Designing a minibinder against 4-aminobutyrate aminotransferase

The starting design is a 90-residue minibinder set against 4-aminobutyrate aminotransferase from Burkholderiales, possibly a single domain of it. Every structure and every effect on binding described here comes from computation, not experiment.

Target sequence: MAVLTVLDIIKDEGLLARATAIGERMRERLRGLAKQHHVIADVRGLGAMTGLELSTEGDLHRPATDLAAALKTEAAKRGLIILTCGNYNNIIRMMPPLTIEDAVLDEGLEIIEQSLVAAMQAQH

Starting design: MKKLTKAGRHLLKSDVYYAIAEYGGIDYDPSDEELSEEERDKMANAIKELQKELPEFDMDKEIMKEIIKIAKNAKTKKDFDDELNKLLLN

Backbone model:
């Protein structure tokens, strides 16, 4: 763990609270989406960092790398650039800035939903 | 060519700072701290590494070119942040 000054610790605590609020909002929305789409195998994260793991029919042993790539493409078409991670590039990584307004965050989450539906359709 | 949304611009800003820290080794802190030529080069290279992770389309390429230019010309960390905000958030 990096050593921080007293001022850095106080600043980090305020930033952590906002990061937690952002992450909770994101993951609540994404977990709702996961109830509708079994390709979302897991929604996890720490602070504002959120991971959306895609798999075949929710099976973590069958990572959906092609679906993740399609999701990136569909999101980019809608003006949102997202990144993937994980050994199989099947995890969508999102870390919005701590200054993001809730309405703008919600816009991004709506784009994620629209893009996932479009990506799933492209796989058929 | 698709234009970035507000959400897309905010997410790209966060990804740029993540890349600068991860690939460039430079902490995010929009302060009056001066940036050396070496630090500006490290920031620009980190942004080029991020660019490799992005989907290809002309809009993203132009925005990334501008971000790299900002990194190469910024005198302080605050100057970089100010110019990045002007590009992405205004």

Below, residues numbered above 70 are the target's, and the rest are the binder's unless stated otherwise. The binder's opening loop lies along Gly79 and Ile81, with Thr5 hydrogen-bonded to the Gly79 backbone. Its first helix crosses a largely nonpolar patch including Leu80, Met95, Pro96, Pro97 and Val104. Its second helix and the following loop meet Lys72, Ala76, Ile81 and Arg93. Each round mutates the working design, the best one so far.

1. Do methionine in place of Leu11 and histidine in place of Tyr18 strengthen the binder's hold on the target? Yes, predicted binding strengthens. Both sit in the first helix. Leu11 reaches only the target's Leu80, whereas the longer, flexible methionine also meets Met94, Met95 and Pro96. His18 rests against Met95, as tyrosine did. Fuller nonpolar contact is a likely reason, though the mutations are not tested apart. Both enter the working design.

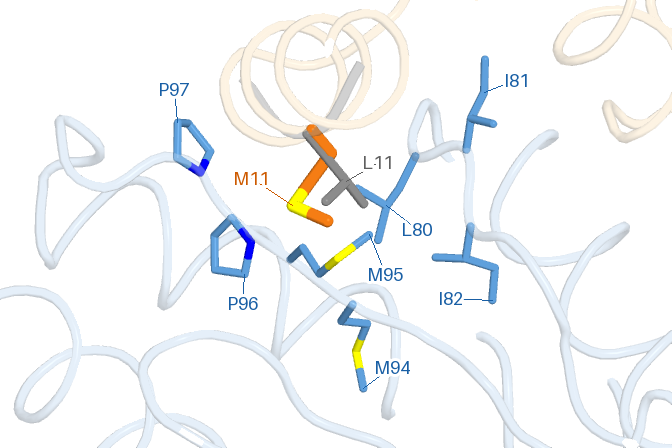
Methionine in place of Leu11 near the target's Leu80, Met94, Met95 and Pro96, with the old side chain gray, the new one orange and target residues blue. These views use one predicted model apiece and draw its polar contacts as dashes; some don't hold up in repeat predictions, and the text doesn't count them.

2. Does a variant with tyrosine in place of both Ala7 and Pro55, and isoleucine in place of Met59, hold on more tightly? Seemingly not; its predicted grip loosens sharply. Tyr7 reaches new partners, including Leu80, Ile100 and Gly108, and Ile59 meets Ile81. But Tyr55 gives up proline's contacts with Lys72 and Ala76, and Ser14, Leu50 and Glu53 each lose a contact. The ring at position 7 may wedge the binder out of place.

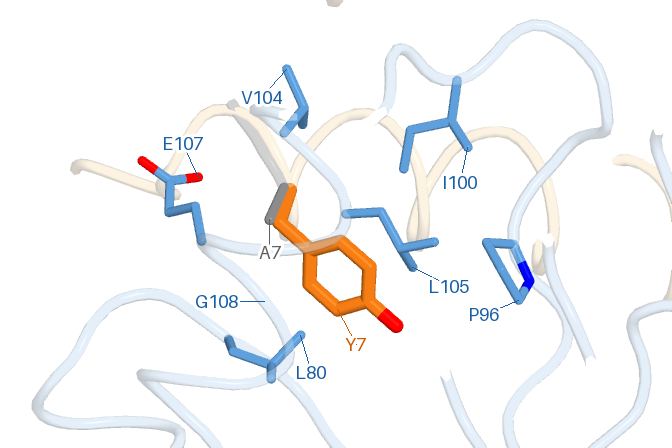
Tyrosine in place of Ala7, with the target's Leu80, Ile100, Val104 and Gly108.

3. With arginine in place of Leu4 and valine in place of Leu50, should we expect improvement? No, expect a steep decline, with no reliable bound arrangement. In the working design, Leu4 lies against Gly79 and Ile81, and Leu50 in the second helix against Leu83. A charge on the first nonpolar spot or a shorter reach to the second could be responsible.

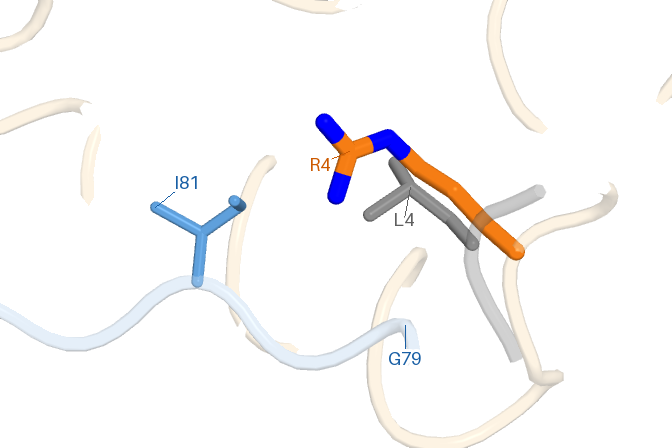
Arginine in place of Leu4, with the target's Gly79 and Ile81.

4. Do glutamine in place of Lys3, glutamate in place of Asp15 and arginine in place of Glu53 strengthen binding? No, predicted binding stays roughly where it was. Position 3 still only grazes Gly79, and position 15 still meets Leu83. Arg53 adds contact with Leu83 and a hydrogen bond to the Thr84 backbone, but brings positive charge near Arg93. His18 gains a hydrogen bond while Leu50 and Phe57 each lose a contact. Gains and costs may cancel, and nothing is kept.

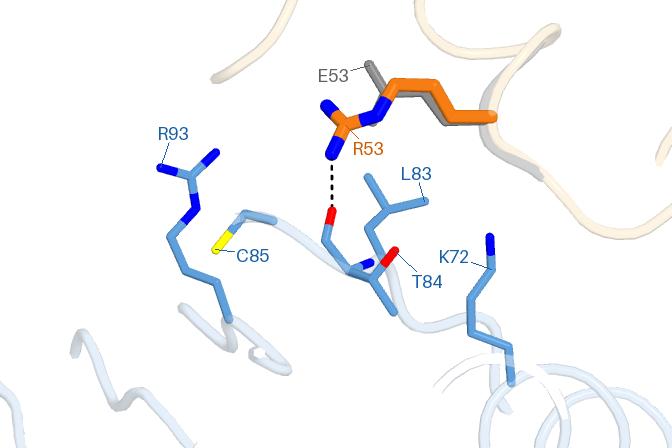
Arginine in place of Glu53, with the target's Lys72, Leu83, Thr84 and Arg93.

5. Does a variant with glycine in place of both Ser14 and Tyr28, and alanine in place of Pro55, hold on more tightly? Seemingly yes, the prediction improves. Gly14 loses serine's hydrogen bond to the Met95 backbone, Ala55 lets go of Lys72 and Ala76, and position 28 has no lasting target contact either way. Leu4 and Ala7 also shed contacts. However, Lys13 now meets Pro97, His18 hydrogen-bonds to Arg93, and Glu56 forms a salt bridge with Lys72. Smaller residues may let the binder settle differently. All three are carried forward.

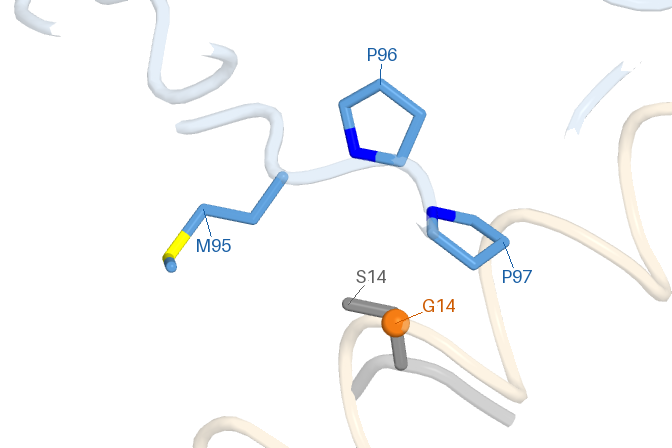
Glycine in place of Ser14, with the target's Met95, Pro96 and Pro97.

6. With histidine in place of Lys6, isoleucine in place of Ala7 and threonine in place of Gly14, should we expect improvement? No, expect a large decline. His6 keeps the contact with Val104, Ile7 trades Glu107 for Val104 and Gly108, and Thr14 only brushes the Met95 to Pro97 loop. His10 loses Ile100 and Val104, and Lys13 loses Pro97. Branched side chains at two formerly small positions may prop the first helix away from the target.

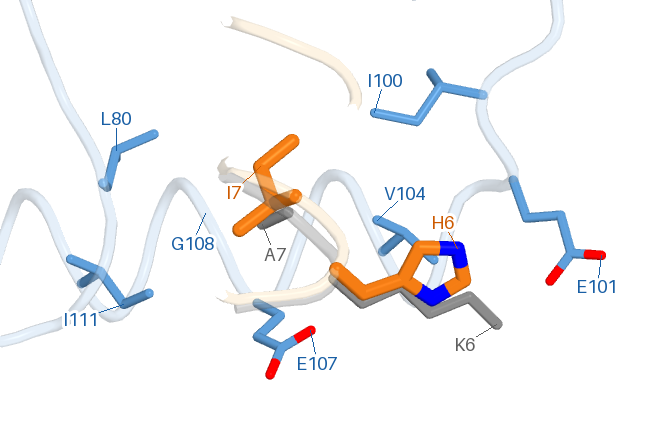
Isoleucine in place of Ala7 and histidine in place of Lys6, with the target's Val104, Glu107 and Gly108.

7. Do tyrosine in place of Leu4 and glycine in place of His18 strengthen the hold? No, predicted binding gets much weaker. Tyr4 meets Ile81 just as leucine does. Gly18, with no side chain, loses the hydrogen bond to Arg93 and most of the contact with Met95. That loss is the more visible explanation, although tyrosine may contribute.

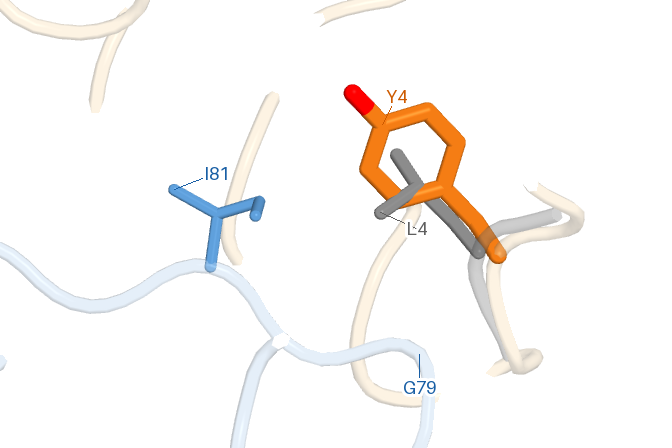
Tyrosine in place of Leu4, with the target's Gly79 and Ile81.

8. Does a variant with glycine in place of Met11 and arginine in place of Met59 hold on more tightly? Seemingly not; its modelled grip loosens greatly. Gly11 abandons Leu80, Met94 and Pro96. Arg59 loses methionine's light touch on Ile81, and nearby Phe57 loses Ile81 too. New contacts at Leu4, Ala7 and Asp15 apparently cannot make up for the emptied nonpolar patch.

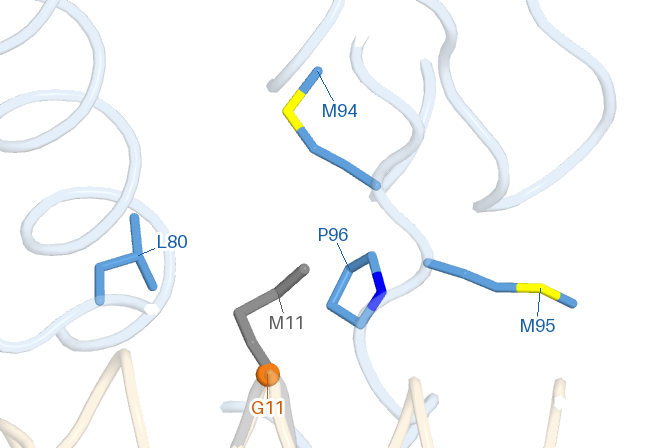
Glycine in place of Met11, with the target's Leu80, Met94, Met95 and Pro96.

9. With isoleucine in place of Lys6 and arginine in place of Glu56, should we expect improvement? No, expect a decline. Ile6 rests on Val104, as lysine does. Arg56, in the loop after the second helix, replaces the salt bridge to Lys72 with two neighbouring positive charges, and Lys13 slips off Pro97. The charge reversal is the likelier cause.

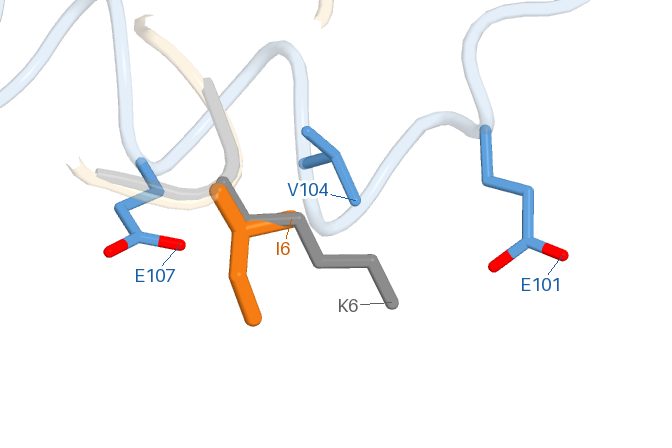
Isoleucine in place of Lys6, with the target's Glu101, Val104 and Glu107.

10. Do serine in place of Thr5 and methionine in place of Asp15 strengthen binding? No, predicted binding is about the same. Serine retains a hydroxyl and both hydrogen bonds to Gly79, but without threonine's methyl group it loses Ile111. Met15 lies against Ile81 and Leu83, which aspartate only skims, while Ala7 and Lys13 gain hydrogen bonds to Glu107 and Thr99. The changes may offset one another, and the working design stands.

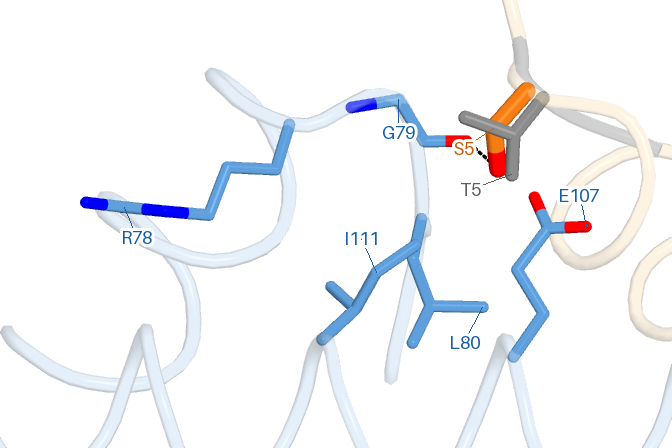
Serine in place of Thr5, with the target's Gly79 and Ile111.

11. Does a variant with isoleucine in place of Ala7, leucine in place of Met11 and glutamine in place of Asp15 hold on more tightly? Seemingly not; the prediction is far poorer and finds no dependable placement. In the working design, Ala7 meets Glu107, Met11 spans Leu80, Met94 and Pro96, and Asp15 makes only glancing contact. Since position 15 has accepted other long side chains, crowding at 7 and lost reach at 11 are the stronger suspects.

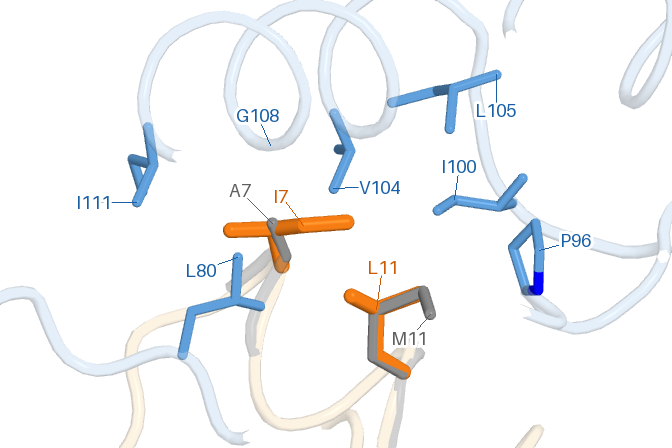
Isoleucine in place of Ala7 and leucine in place of Met11, with the target's Leu80, Pro96, Val104 and Gly108.

12. With glutamate in place of Lys2 and arginine in place of Glu56, should we expect improvement? No, expect a decline. Lys2 brushes Ala76 and Lys77, whereas Glu2 brushes only Lys77 and forms no salt bridge. Arg56 again puts like charge beside Lys72, and the design slips even though Glu22 pairs with Arg93. Two declines sharing Arg56 strengthen the case against it.

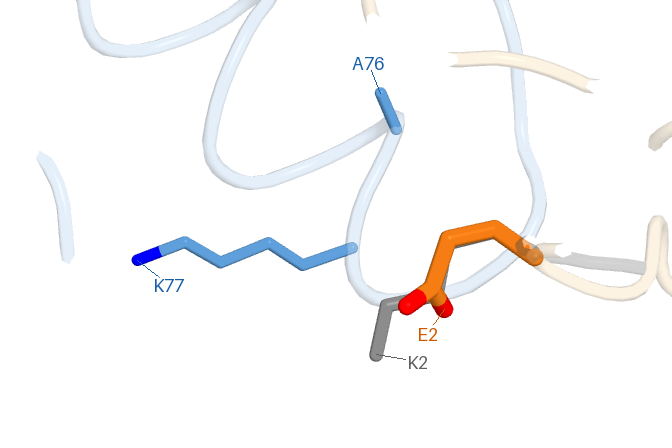
Glutamate in place of Lys2, with the target's Ala76 and Lys77.

13. Does phenylalanine in place of both Thr5 and Leu50 strengthen the hold? No, predicted binding gets far weaker, and the binder cannot be placed with confidence. Phenylalanine has no hydroxyl to replace threonine's bond to the Gly79 backbone, and its ring may not fit beside Ile111. Leu50 only grazes Leu83 by now, but a ring there could also disturb the second helix.

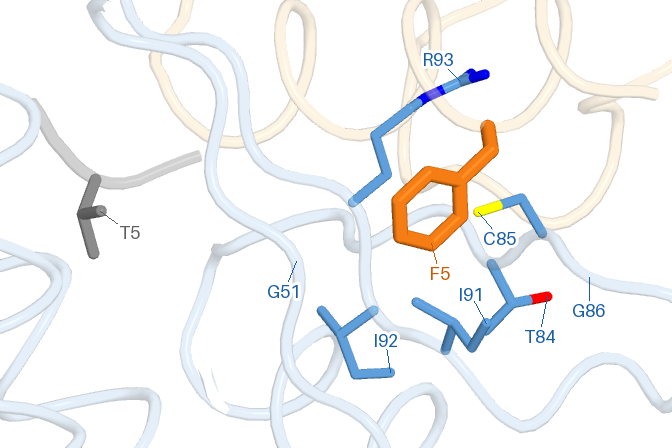
Phenylalanine in place of Thr5, laid onto the earlier design's pose, with target residues including Thr84, Cys85 and Arg93.

14. Does a variant with phenylalanine in place of Gly8 and glutamate in place of His18 hold on more tightly? Seemingly not; the prediction falls steeply and gives no trustworthy complex. Gly8 faces Gly79 and Leu80, probably with little room for a ring. Glutamate could in principle pair with Arg93, but it lacks the ring that His18 lays against Met95. Either mutation could account for the loss.

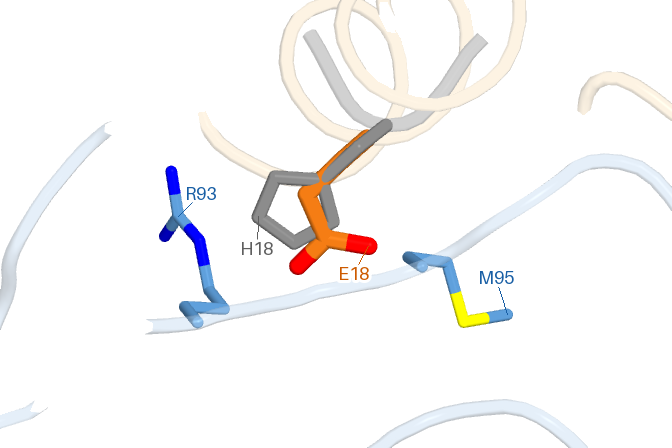
Glutamate in place of His18, with the target's Arg93 and Met95.

15. With arginine in place of Lys13, aspartate in place of Glu56 and leucine in place of Phe57, should we expect improvement? No, expect a large decline, although each swap is chemically mild. Arg13 loosens from Pro97, and the shorter Asp56 loses the salt bridge to Lys72. Leu57 keeps Lys72 and Ala76 but misses Ile81 and Leu83. His18 also leaves Met95, while Leu4 and Ala7 regain contacts. Reach seems to matter here as well as charge or greasiness.

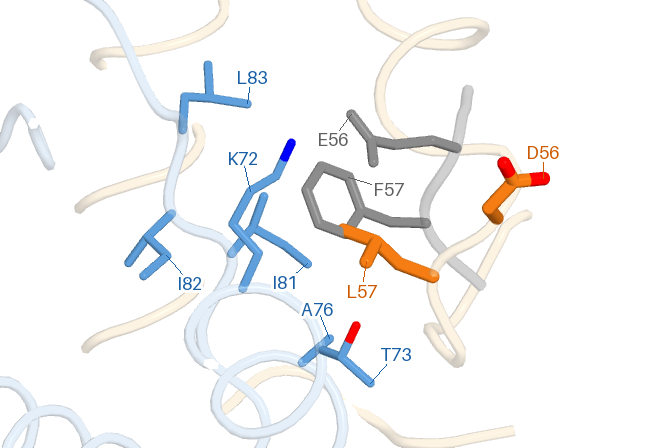
Leucine in place of Phe57 and aspartate in place of Glu56, with the target's Lys72, Ala76, Ile81 and Leu83.

16. Do isoleucine in place of Lys2 and asparagine in place of Asp29 strengthen binding? Yes, binding is predicted to strengthen. Ile2 settles against Ala76, which lysine only brushes, and removes a positive charge near Lys77. Asn29 loses aspartate's faint contact with the target's Lys11, and Glu22 gains a salt bridge with Arg93. A nonpolar partner for Ala76 plausibly helps, though its share is not isolated. Both mutations join the working design.

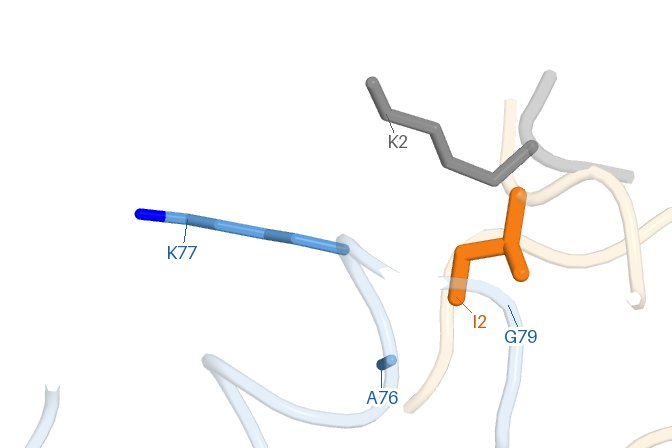
Isoleucine in place of Lys2, with the target's Ala76, Lys77 and Gly79.

17. Does a variant with serine in place of Lys3 and glutamine in place of Leu4 hold on more tightly? Seemingly not; its predicted grip loosens. Position 3 stays at the fringe of Gly79. Polar Gln4 merely skims Ile81, where leucine sits firmly, and Glu22 loses its salt bridge, though Ala7 regains a backbone hydrogen bond to Glu107. Weaker nonpolar contact at position 4 is a reasonable explanation.

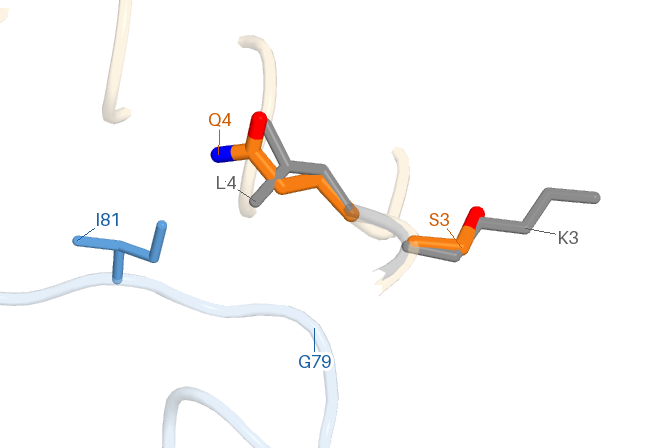
Glutamine in place of Leu4 and serine in place of Lys3, with the target's Gly79 and Ile81.

The best design comes from round 16 and carries Ile2, Met11, Gly14, His18, Gly28, Asn29 and Ala55. It is predicted to bind far better than the starting design, with a confidently modelled interface.

Final design: MIKLTKAGRHMLKGDVYHAIAEYGGIDGNPSDEELSEEERDKMANAIKELQKELAEFDMDKEIMKEIIKIAKNAKTKKDFDDELNKLLLN

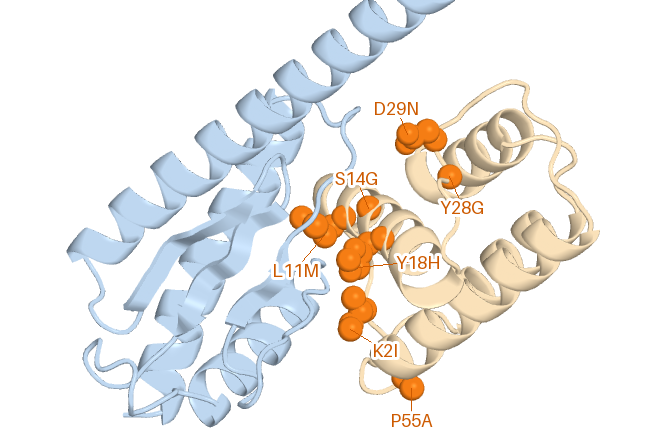
The whole final complex, with the target pale blue, the binder pale orange and side chains that differ from the start as orange spheres.

What does this target want from a binder? Since mutations always come in groups, each preference is an inference. The predictions favor nonpolar side chains of suitable reach: methionine at 11 for the target's Leu80, Met94 and Pro96, leucine at 4 for Ile81, isoleucine at 2 for Ala76, and phenylalanine at 57 for Ala76 and Ile81. His10, Lys13 and Met59 extend that cover over Pro97, Ile100, Val104 and Ile81. Around it, they favor a small hydroxyl side chain at 5 for the Gly79 backbone, histidine at 18 for Arg93 and Met95, and glutamates at 22 and 56 for Arg93 and Lys72. Positions 3 and 15 appear more forgiving.

The predictions also favor keeping positions 7, 8 and 14 small, so the first helix can lie close to the target. They weigh against a ring at 5, a polar or aromatic replacement at 4, positive charge facing Lys72, and shorter side chains at 11, 56 and 57.